# Mutating a minibinder against a flavodoxin domain-containing protein

The target is a flavodoxin domain-containing protein from the Terrabacteria group.

Target sequence: MKTAIVYYSQHHGNTKKLLDAIAIVDDVTLIDVTKHTAYDLNEFNLIGFASGIYFQKFSKKVLDFAKNNLPFNKKVFFIYTCGIKFPSYTVAIRAVVKEKNADIVGEYGCPGFDTFGPFKIVGGIRKGRPNENDIAKAVQFFRGILK

Starting minibinder: NEEVLEFVNYGTETFKAALEDGHKFSKEQADAFIEEFLKEPPEFSQEDKDEMRRLLRKEVKRILAQ

Predicted structure:
């Protein structure tokens, strides 16, 4: 199984912490959307999209990357970090990958230190997250979808 | 309308999450929290935003009085 993870992680590095742990234990290609607007994804069998939550959805850069670069008929999964979890957060990225007939094989969302938008008024929420357990669960999630 | 009420509910739950995380709000901070929240998508008319502000202030006042 050849895997790429397309990601955006700029503020506190919450999402990158999860991906770095996955990359230590498995051979994955990490693709930073701040450095790549295009990438040939045809060689990958499994493609992850990973982001913090901005305006109730994945980063626009990840959404645009998926729209412009995801080949048809791939297996995909999602990883996100957020201050507060809502089911609507994956609606936009799910719509994008479904236009490419992707097989969505799982998603993992976890708390992360969030100072975005209204949370900056109090200096953030979920300080200290992702913690060791959150990171371990991200690795377990990834290993579970490789089966 | 339903979109206004859904957004107000999301804002209310967001405010509750900050309280559950142990934060306290001055009146000024609560007002600032609401104004930051009203900057979030989807884009709403000024009339809708005025109604959301009114409803959010009401909910926040109720929560803080508990």
């Amino acid at each position: 199984m050849k895997t790429a993870i397309v990601y955006y992680s700029q503020h506190h590095g919450n999402t990158k912490k999860l991906l770095d742990a996955i990359a230590i234990v498995d051979d994955v290609t990490l693709i930073d959307v701040t450095k790549h607007t295009a990438y040939d994804l045809n060689e990958f069998n499994l493609i992850g999209f990973a982001s913090g939550i901005y305006f109730q959805k994945f980063s626009k850069k990840v959404l645009d990357f998926a729209k412009n670069n995801l080949p048809f008929n791939k297996k995909v999964f999602f990883i996100y970090t957020c201050g507060i979890k809502f089911p609507s957060y994956t609606v936009a990225i799910r719509a994008v990958v479904k236009e490419k007939n992707a097989d969505i094989v799982g998603e993992y969302g976890c708390p992360g230190f969030d100072t975005f938008g209204p949370f900056k008024i109090v200096g953030g929420i979920r300080k200290g997250r992702p913690n060791e357990n959150d990171i371990a669960k991200a690795v377990q999630f990834f290993r579970g979808i490789l089966k | 309308n339903e979109e206004v009420l859904e957004f107000v509910n999301y804002g209310t739950e967001t405010f509750k999450a900050a309280l559950e995380d142990g934060h306290k709000f001055s009146k000024e901070q609560a007002d600032a929290f609401i104004e930051e929240f009203l900057k979030e998508p989807p884009e709403f008319s000024q009339e809708d935003k005025d109604e959301m502000r009114r409803l959010l202030r009401k909910e926040v006042k109720r929560i803080l009085a508990q």

Every structure and binding effect described here is a computed prediction, not a measurement.

## Round 1: K58E

The K58E variant is set against the starting design, and its predicted binding is about the same. Binder Lys58, on helix 3, makes no lasting contact with the target, and neither does glutamate, which probably explains why reversing the charge matters so little. The starting design remains the current lead.

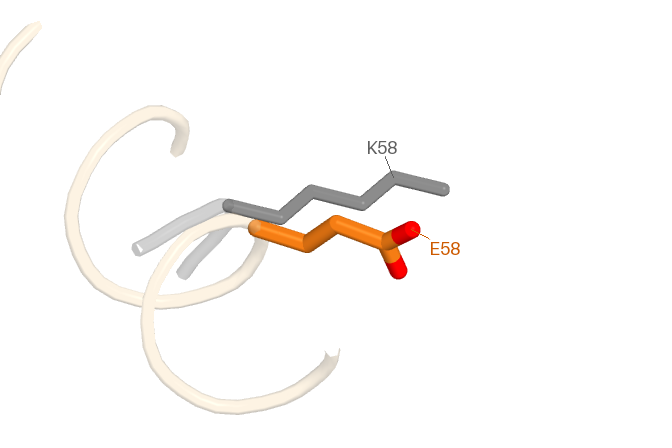
K58E, with the old side chain gray and the new one orange; target residues, blue in close-ups, are too distant to appear. These views use one predicted model apiece and draw its polar contacts as dashes; the description keeps to bonds found in a majority of the models.

## Round 2: F33Q

With F33Q, the modelled association with the target deteriorates sharply. Binder Phe33, on helix 2, rests against target Pro118, a favorable pairing of aromatic and proline rings. The glutamine variant cannot be placed reliably on the target, so its contacts are unknown. A flexible polar amide is presumably a poor substitute for that flat nonpolar face, and Phe33 stays.

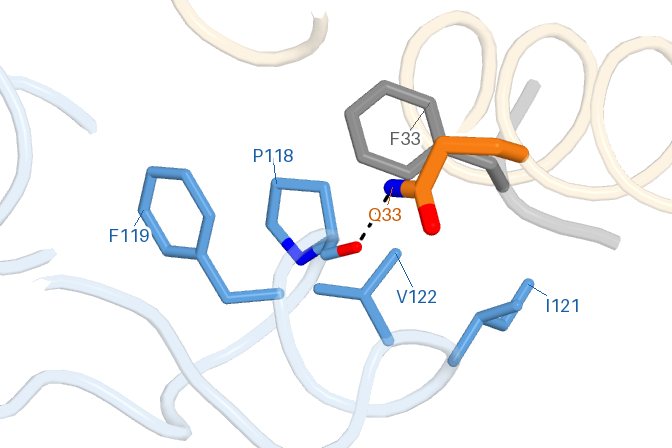
F33Q beside target Pro118, Phe119, Ile121 and Val122.

## Round 3: D21I

Taken alone, D21I is predicted to bind less tightly than the current lead. Binder Asp21, on helix 1, touches target Ile125 and holds target Arg126 through a salt bridge and a hydrogen bond to its backbone. The variant yields no dependable bound arrangement. Isoleucine's side chain can form neither polar interaction, which is the likely cost, and the mutation is dropped.

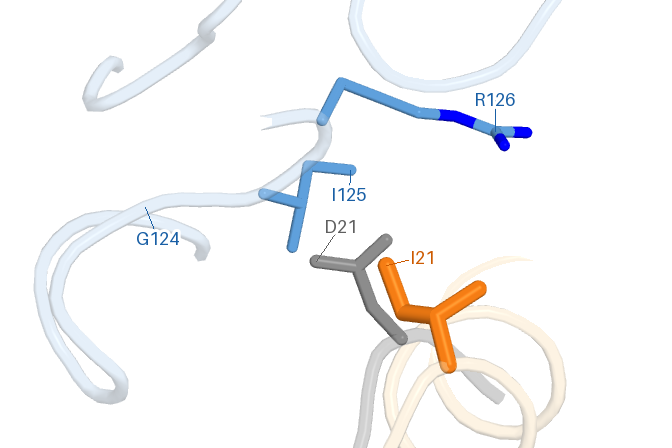
D21I with target Gly124, Ile125 and Arg126.

## Round 4: P41L

After P41L, the computed interface is plausibly more stable. Pro41, in a binder loop, lies against target Phe55, whereas leucine only grazes target Gln56. These contacts do not explain the gain, although removing proline's backbone constraint might let the loop settle differently. P41L is carried forward in the current lead.

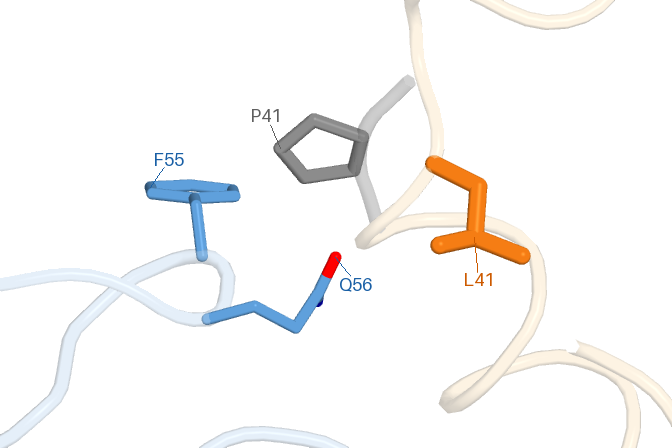
P41L near target Phe55 and Gln56.

## Round 5: D21E

Compared with the current lead, D21E is indistinguishable in predicted binding. Glutamate preserves the packing against target Ile125, along with the backbone hydrogen bond and salt bridge to target Arg126. Elsewhere, binder Glu6 and Phe7 reach target Phe86, and binder Tyr10 gains a hydrogen bond to target Gln56, without net benefit. The carboxylate seems to matter more than side-chain length. Asp21 is retained.

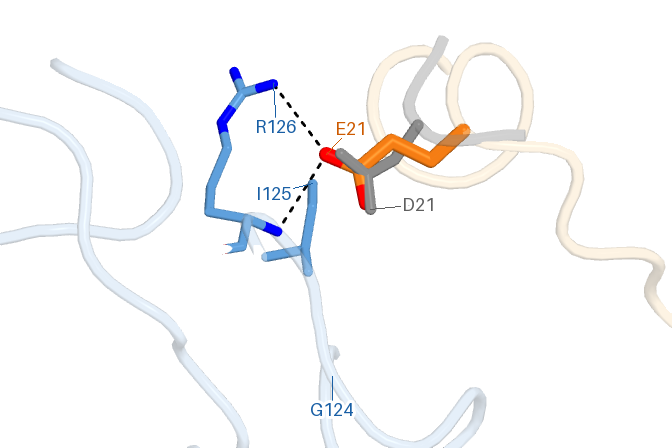
D21E alongside target Gly124, Ile125 and Arg126.

## Round 6: E36N

With E36N, the predicted association weakens. Binder Glu36, on helix 2, lies against target Pro118, Lys120 and Ile121 and forms a salt bridge with the lysine. Asparagine still meets the proline and isoleucine but offers the lysine only a hydrogen bond. The shorter, neutral side chain probably cannot make up for the lost charge pairing and packing, so Glu36 stays.

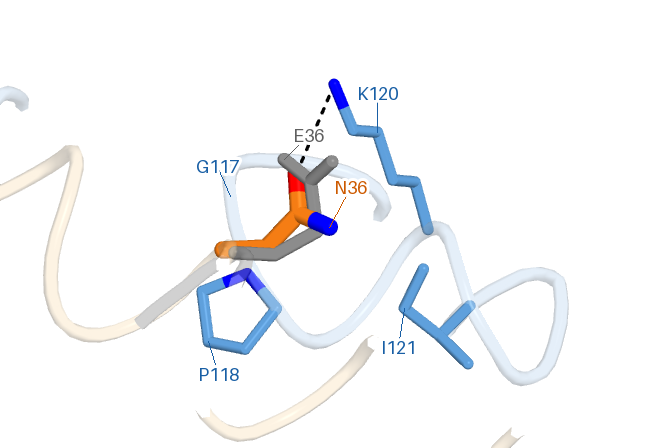
E36N among target Gly117, Pro118, Lys120 and Ile121.

## Round 7: Q29K

On its own, Q29K may well tighten binding, according to the prediction. Binder Gln29, on helix 2, touches target Ile121, while lysine covers both that residue and target Val122. Since these partners are nonpolar, lysine's long hydrocarbon stem may be the useful part. Binder Glu40 also picks up a hydrogen bond to target Gln56, which could contribute. Q29K joins P41L in the current lead.

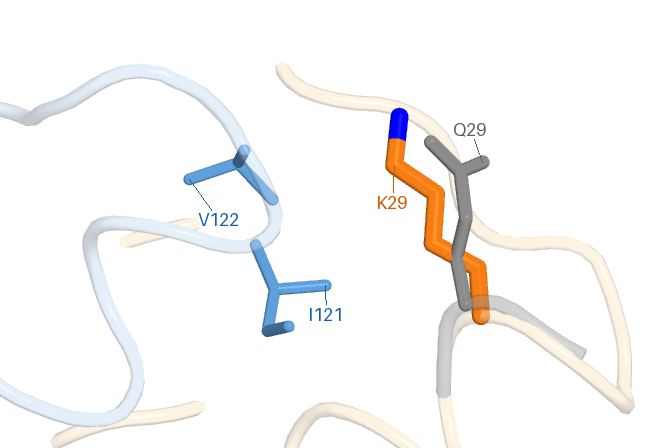
Q29K next to target Ile121 and Val122.

## Round 8: H23L

The modelled interface after H23L is far less stable. His23, in a binder loop, hydrogen-bonds to the backbone of target Val122 and Gly124 and also leans on the valine. Leucine retains only the packing. In addition, binder Lys29 loses target Val122, and binder Phe33 loses target Ile121. The histidine's hydrogen bonds may therefore help align the neighboring nonpolar contacts. His23 is kept.

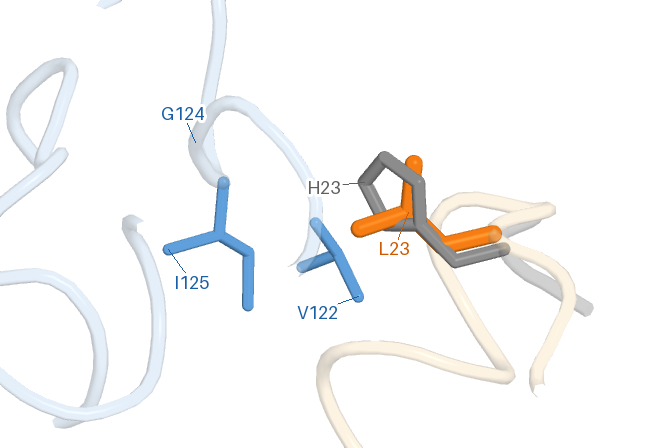
H23L with target Val122, Gly124 and Ile125.

## Round 9: E40A

Set against the current lead, E40A shows much the same computed binding. Binder Glu40, on helix 2, contacts target Phe55, Phe116 and Gly117 and hydrogen-bonds to target Gln56. Alanine merely brushes target Phe55, Gln56 and Phe116, while binder Pro42 comes to rest on target Phe55. Either the glutamate contributes little or the proline compensates. The lead keeps Glu40.

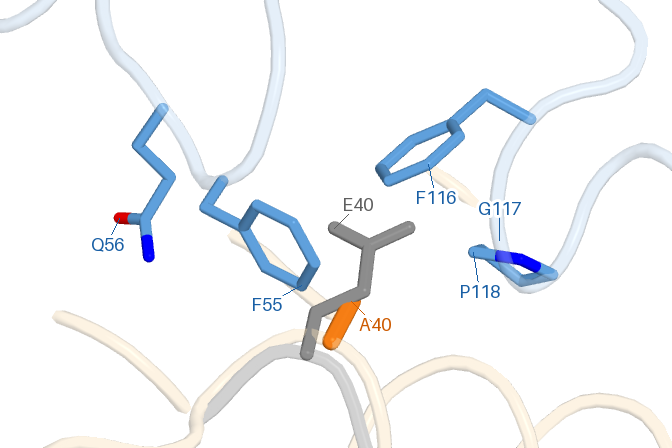
E40A near target Phe55, Gln56, Phe116 and Gly117.

## Round 10: T14L

With T14L, the predicted association improves. Binder Thr14, on helix 1, touches target Ile84 and Phe119; leucine keeps only the phenylalanine. Binder Ala17 gains contact with target Ile84 as binder Tyr10 loses it, and target Gln56 loses its packing with binder Phe7 and its hydrogen bond with binder Glu40.

The benefit may come from setting a larger, fully nonpolar side chain against an aromatic ring, or from leucine's greater preference for helices. T14L is added to the current lead.

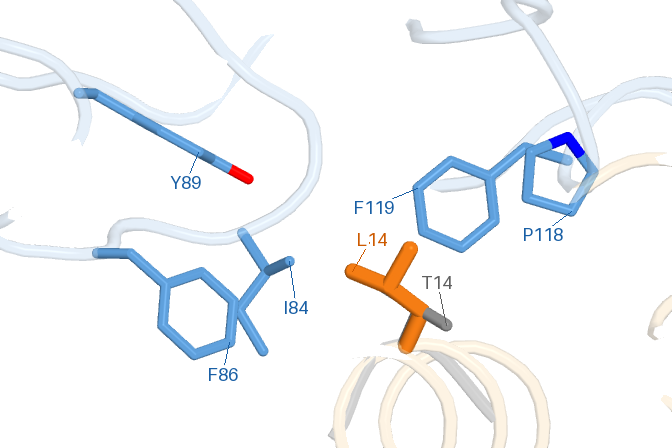
T14L among target Ile84, Phe86, Tyr89, Pro118 and Phe119.

## Round 11: Y10L

By itself, Y10L is expected to loosen binding. Binder Tyr10, on helix 1, spans target Gln56, Phe86 and Tyr89 and hydrogen-bonds to the last of these. Leucine maintains the glutamine and phenylalanine contacts but loses target Tyr89 altogether, and binder Glu13 slips off target Phe86. Both the ring's reach and its hydroxyl may matter, though this mutation cannot separate them. Tyr10 stays.

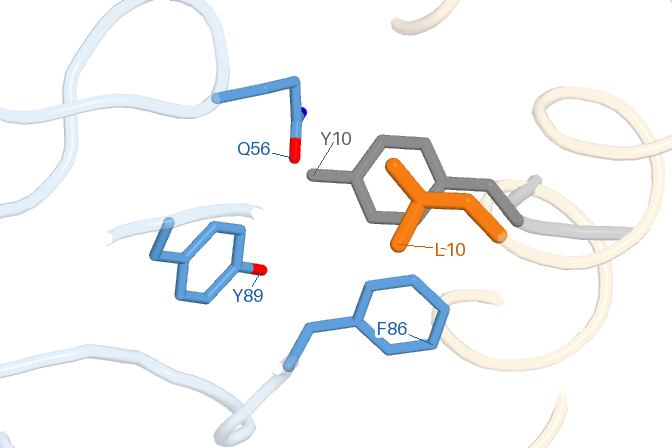
Y10L beside target Gln56, Phe86 and Tyr89.

## Round 12: Q46E

After Q46E, the predicted interface is about as stable as before. Neither glutamine nor glutamate at binder position 46, on helix 3, makes a persistent target contact, so the added charge apparently has nothing to act on across the interface. The current lead is unchanged.

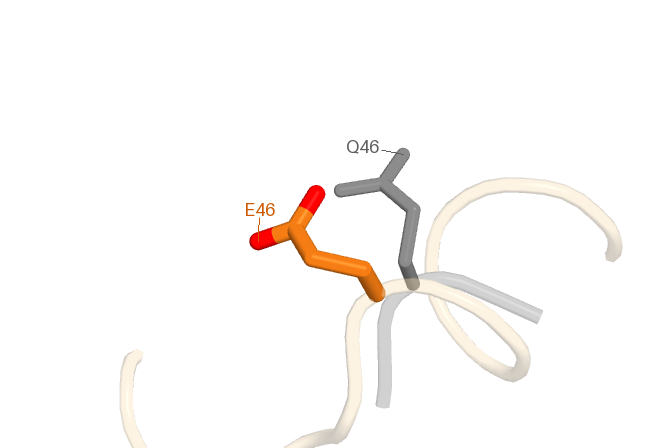
Q46E, with no target residue near enough to show.

## Round 13: F7Q

The F7Q variant is compared with the current lead, and its predicted binding is superior. Binder Phe7, on helix 1, only skims target Gln56, whereas glutamine forms a hydrogen bond with it. An amide likely suits this polar partner better than a ring with little to rest on. Binder Glu40 loses contact with target Gly117 in the process. F7Q enters the current lead.

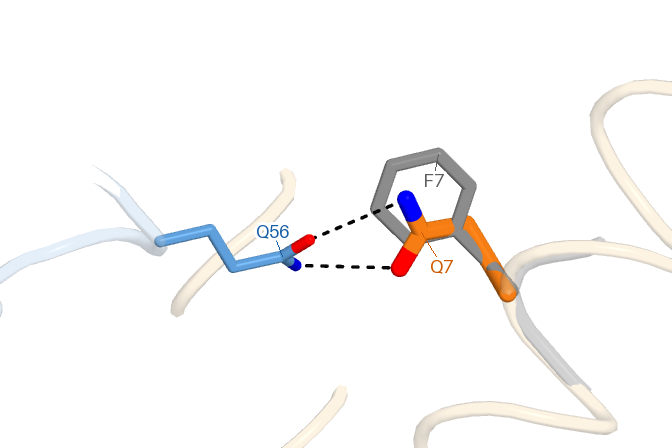
F7Q next to target Gln56.

## Round 14: A18Y

With A18Y, the computed association deteriorates severely. Binder Ala18, on helix 1, sits just within reach of target Val122 and Ile125. The tyrosine variant has no trustworthy placement on the target, so contacts cannot show the cause. A reasonable inference is that the ring is too large for the available space. Ala18 is retained.

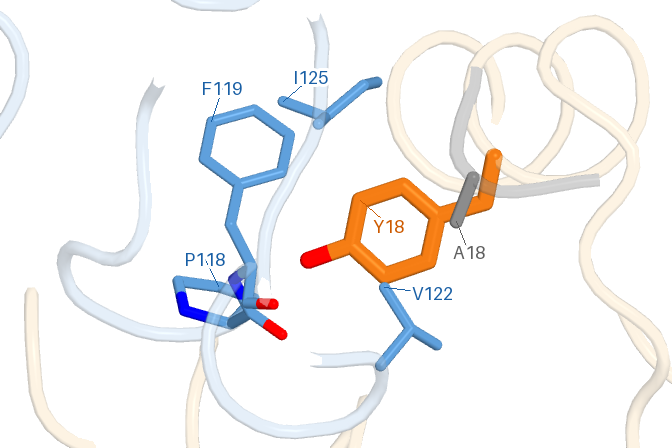
A18Y with target Pro118, Phe119, Val122 and Ile125.

## Round 15: A18V

Taken alone, A18V is predicted to bind about as tightly as the current lead. Where binder Ala18 only brushes target Val122 and Ile125, valine packs against both and against target Phe119. However, binder Lys29 loses target Val122, and binder Phe33 loses target Phe119 and Ile121. Modest extra bulk seems to fit, but at its neighbors' expense. The mutation is not carried forward.

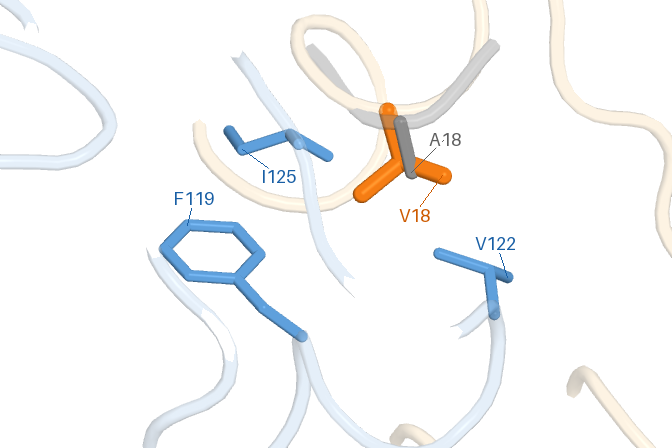
A18V among target Phe119, Val122 and Ile125.

## Round 16: D21F

The interface after D21F is computed to be much less stable. In the current lead, binder Asp21 touches target Ile125 and hydrogen-bonds to the backbone of target Arg126, although the earlier salt bridge is absent. Phenylalanine lies against both residues but forfeits the hydrogen bond, and a new contact between binder Leu14 and target Phe86 does not make up the loss.

Together with D21I and D21E, this suggests that nonpolar packing cannot replace a carboxylate here. Asp21 stays.

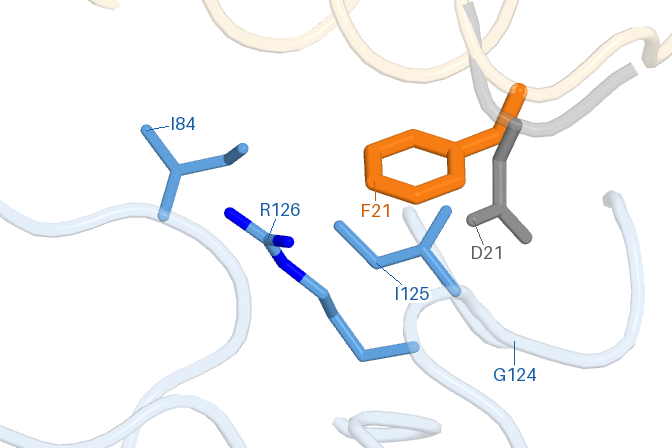
D21F beside target Ile84, Gly124, Ile125 and Arg126.

## Round 17: R62K

Set against the current lead, R62K is indistinguishable in modelled binding. Binder position 62, on helix 3, keeps its positive charge, and neither arginine nor lysine engages the target consistently. The lead retains Arg62.

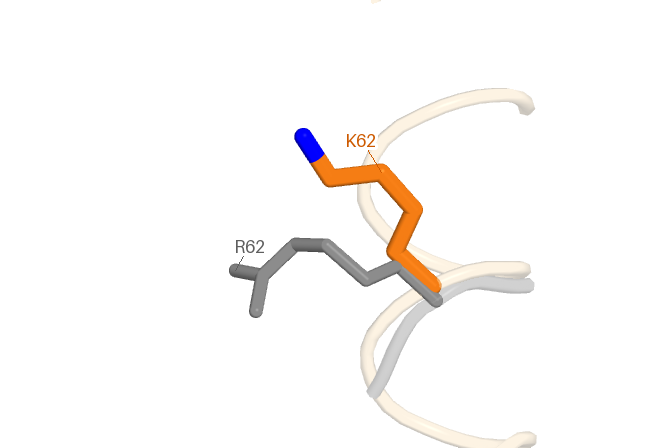
R62K, with no target residue within drawing range.

## The best design

The top-ranked design is the round 13 variant, which carries F7Q, T14L, Q29K and P41L. Its predicted binding is far better than that of the starting design, and its interface is modelled with confidence.

Final sequence: NEEVLEQVNYGTELFKAALEDGHKFSKEKADAFIEEFLKELPEFSQEDKDEMRRLLRKEVKRILAQ

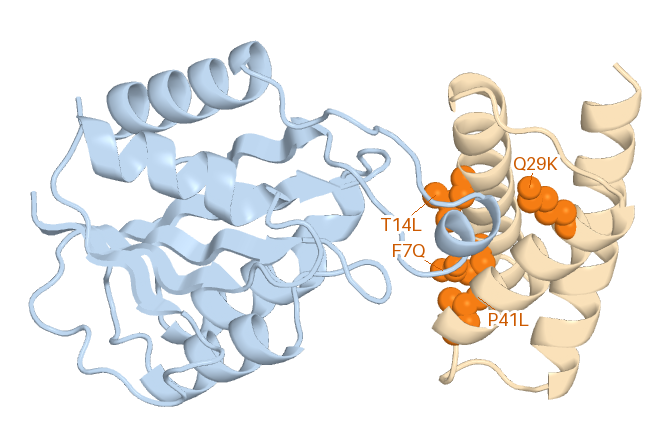
The whole final complex, with the target pale blue, the binder pale orange and the side chains that differ from the start as orange spheres.

## What this target wants from a binder

The predictions favor nonpolar cover over target Pro118, Phe119, Ile121 and Val122. Aromatic Phe33 is central on the binder side, supported by leucine at position 14 and the long side chain of Lys29. Binder Phe25, Ala32 and Phe37 also touch this patch but are untested.

Around that patch, the predictions favor specific polar partners: binder His23 for the backbone of target Val122 and Gly124, aspartate or glutamate at binder position 21 for target Arg126, and binder Glu36 for target Lys120. On binder helix 1, Gln7 suits target Gln56, while Tyr10 combines packing against target Phe86 with a hydrogen bond to target Tyr89. Leucine is preferred over proline at binder position 41, for reasons the contacts leave open.

The binder changes to avoid, by these predictions, are nonpolar replacements at positions 21 and 23, glutamine at 33, asparagine at 36, leucine at 10 and a bulky ring at 18, where alanine or valine fits. Binder position 40 tolerates alanine, and the mutations tried on helix 3 make little difference.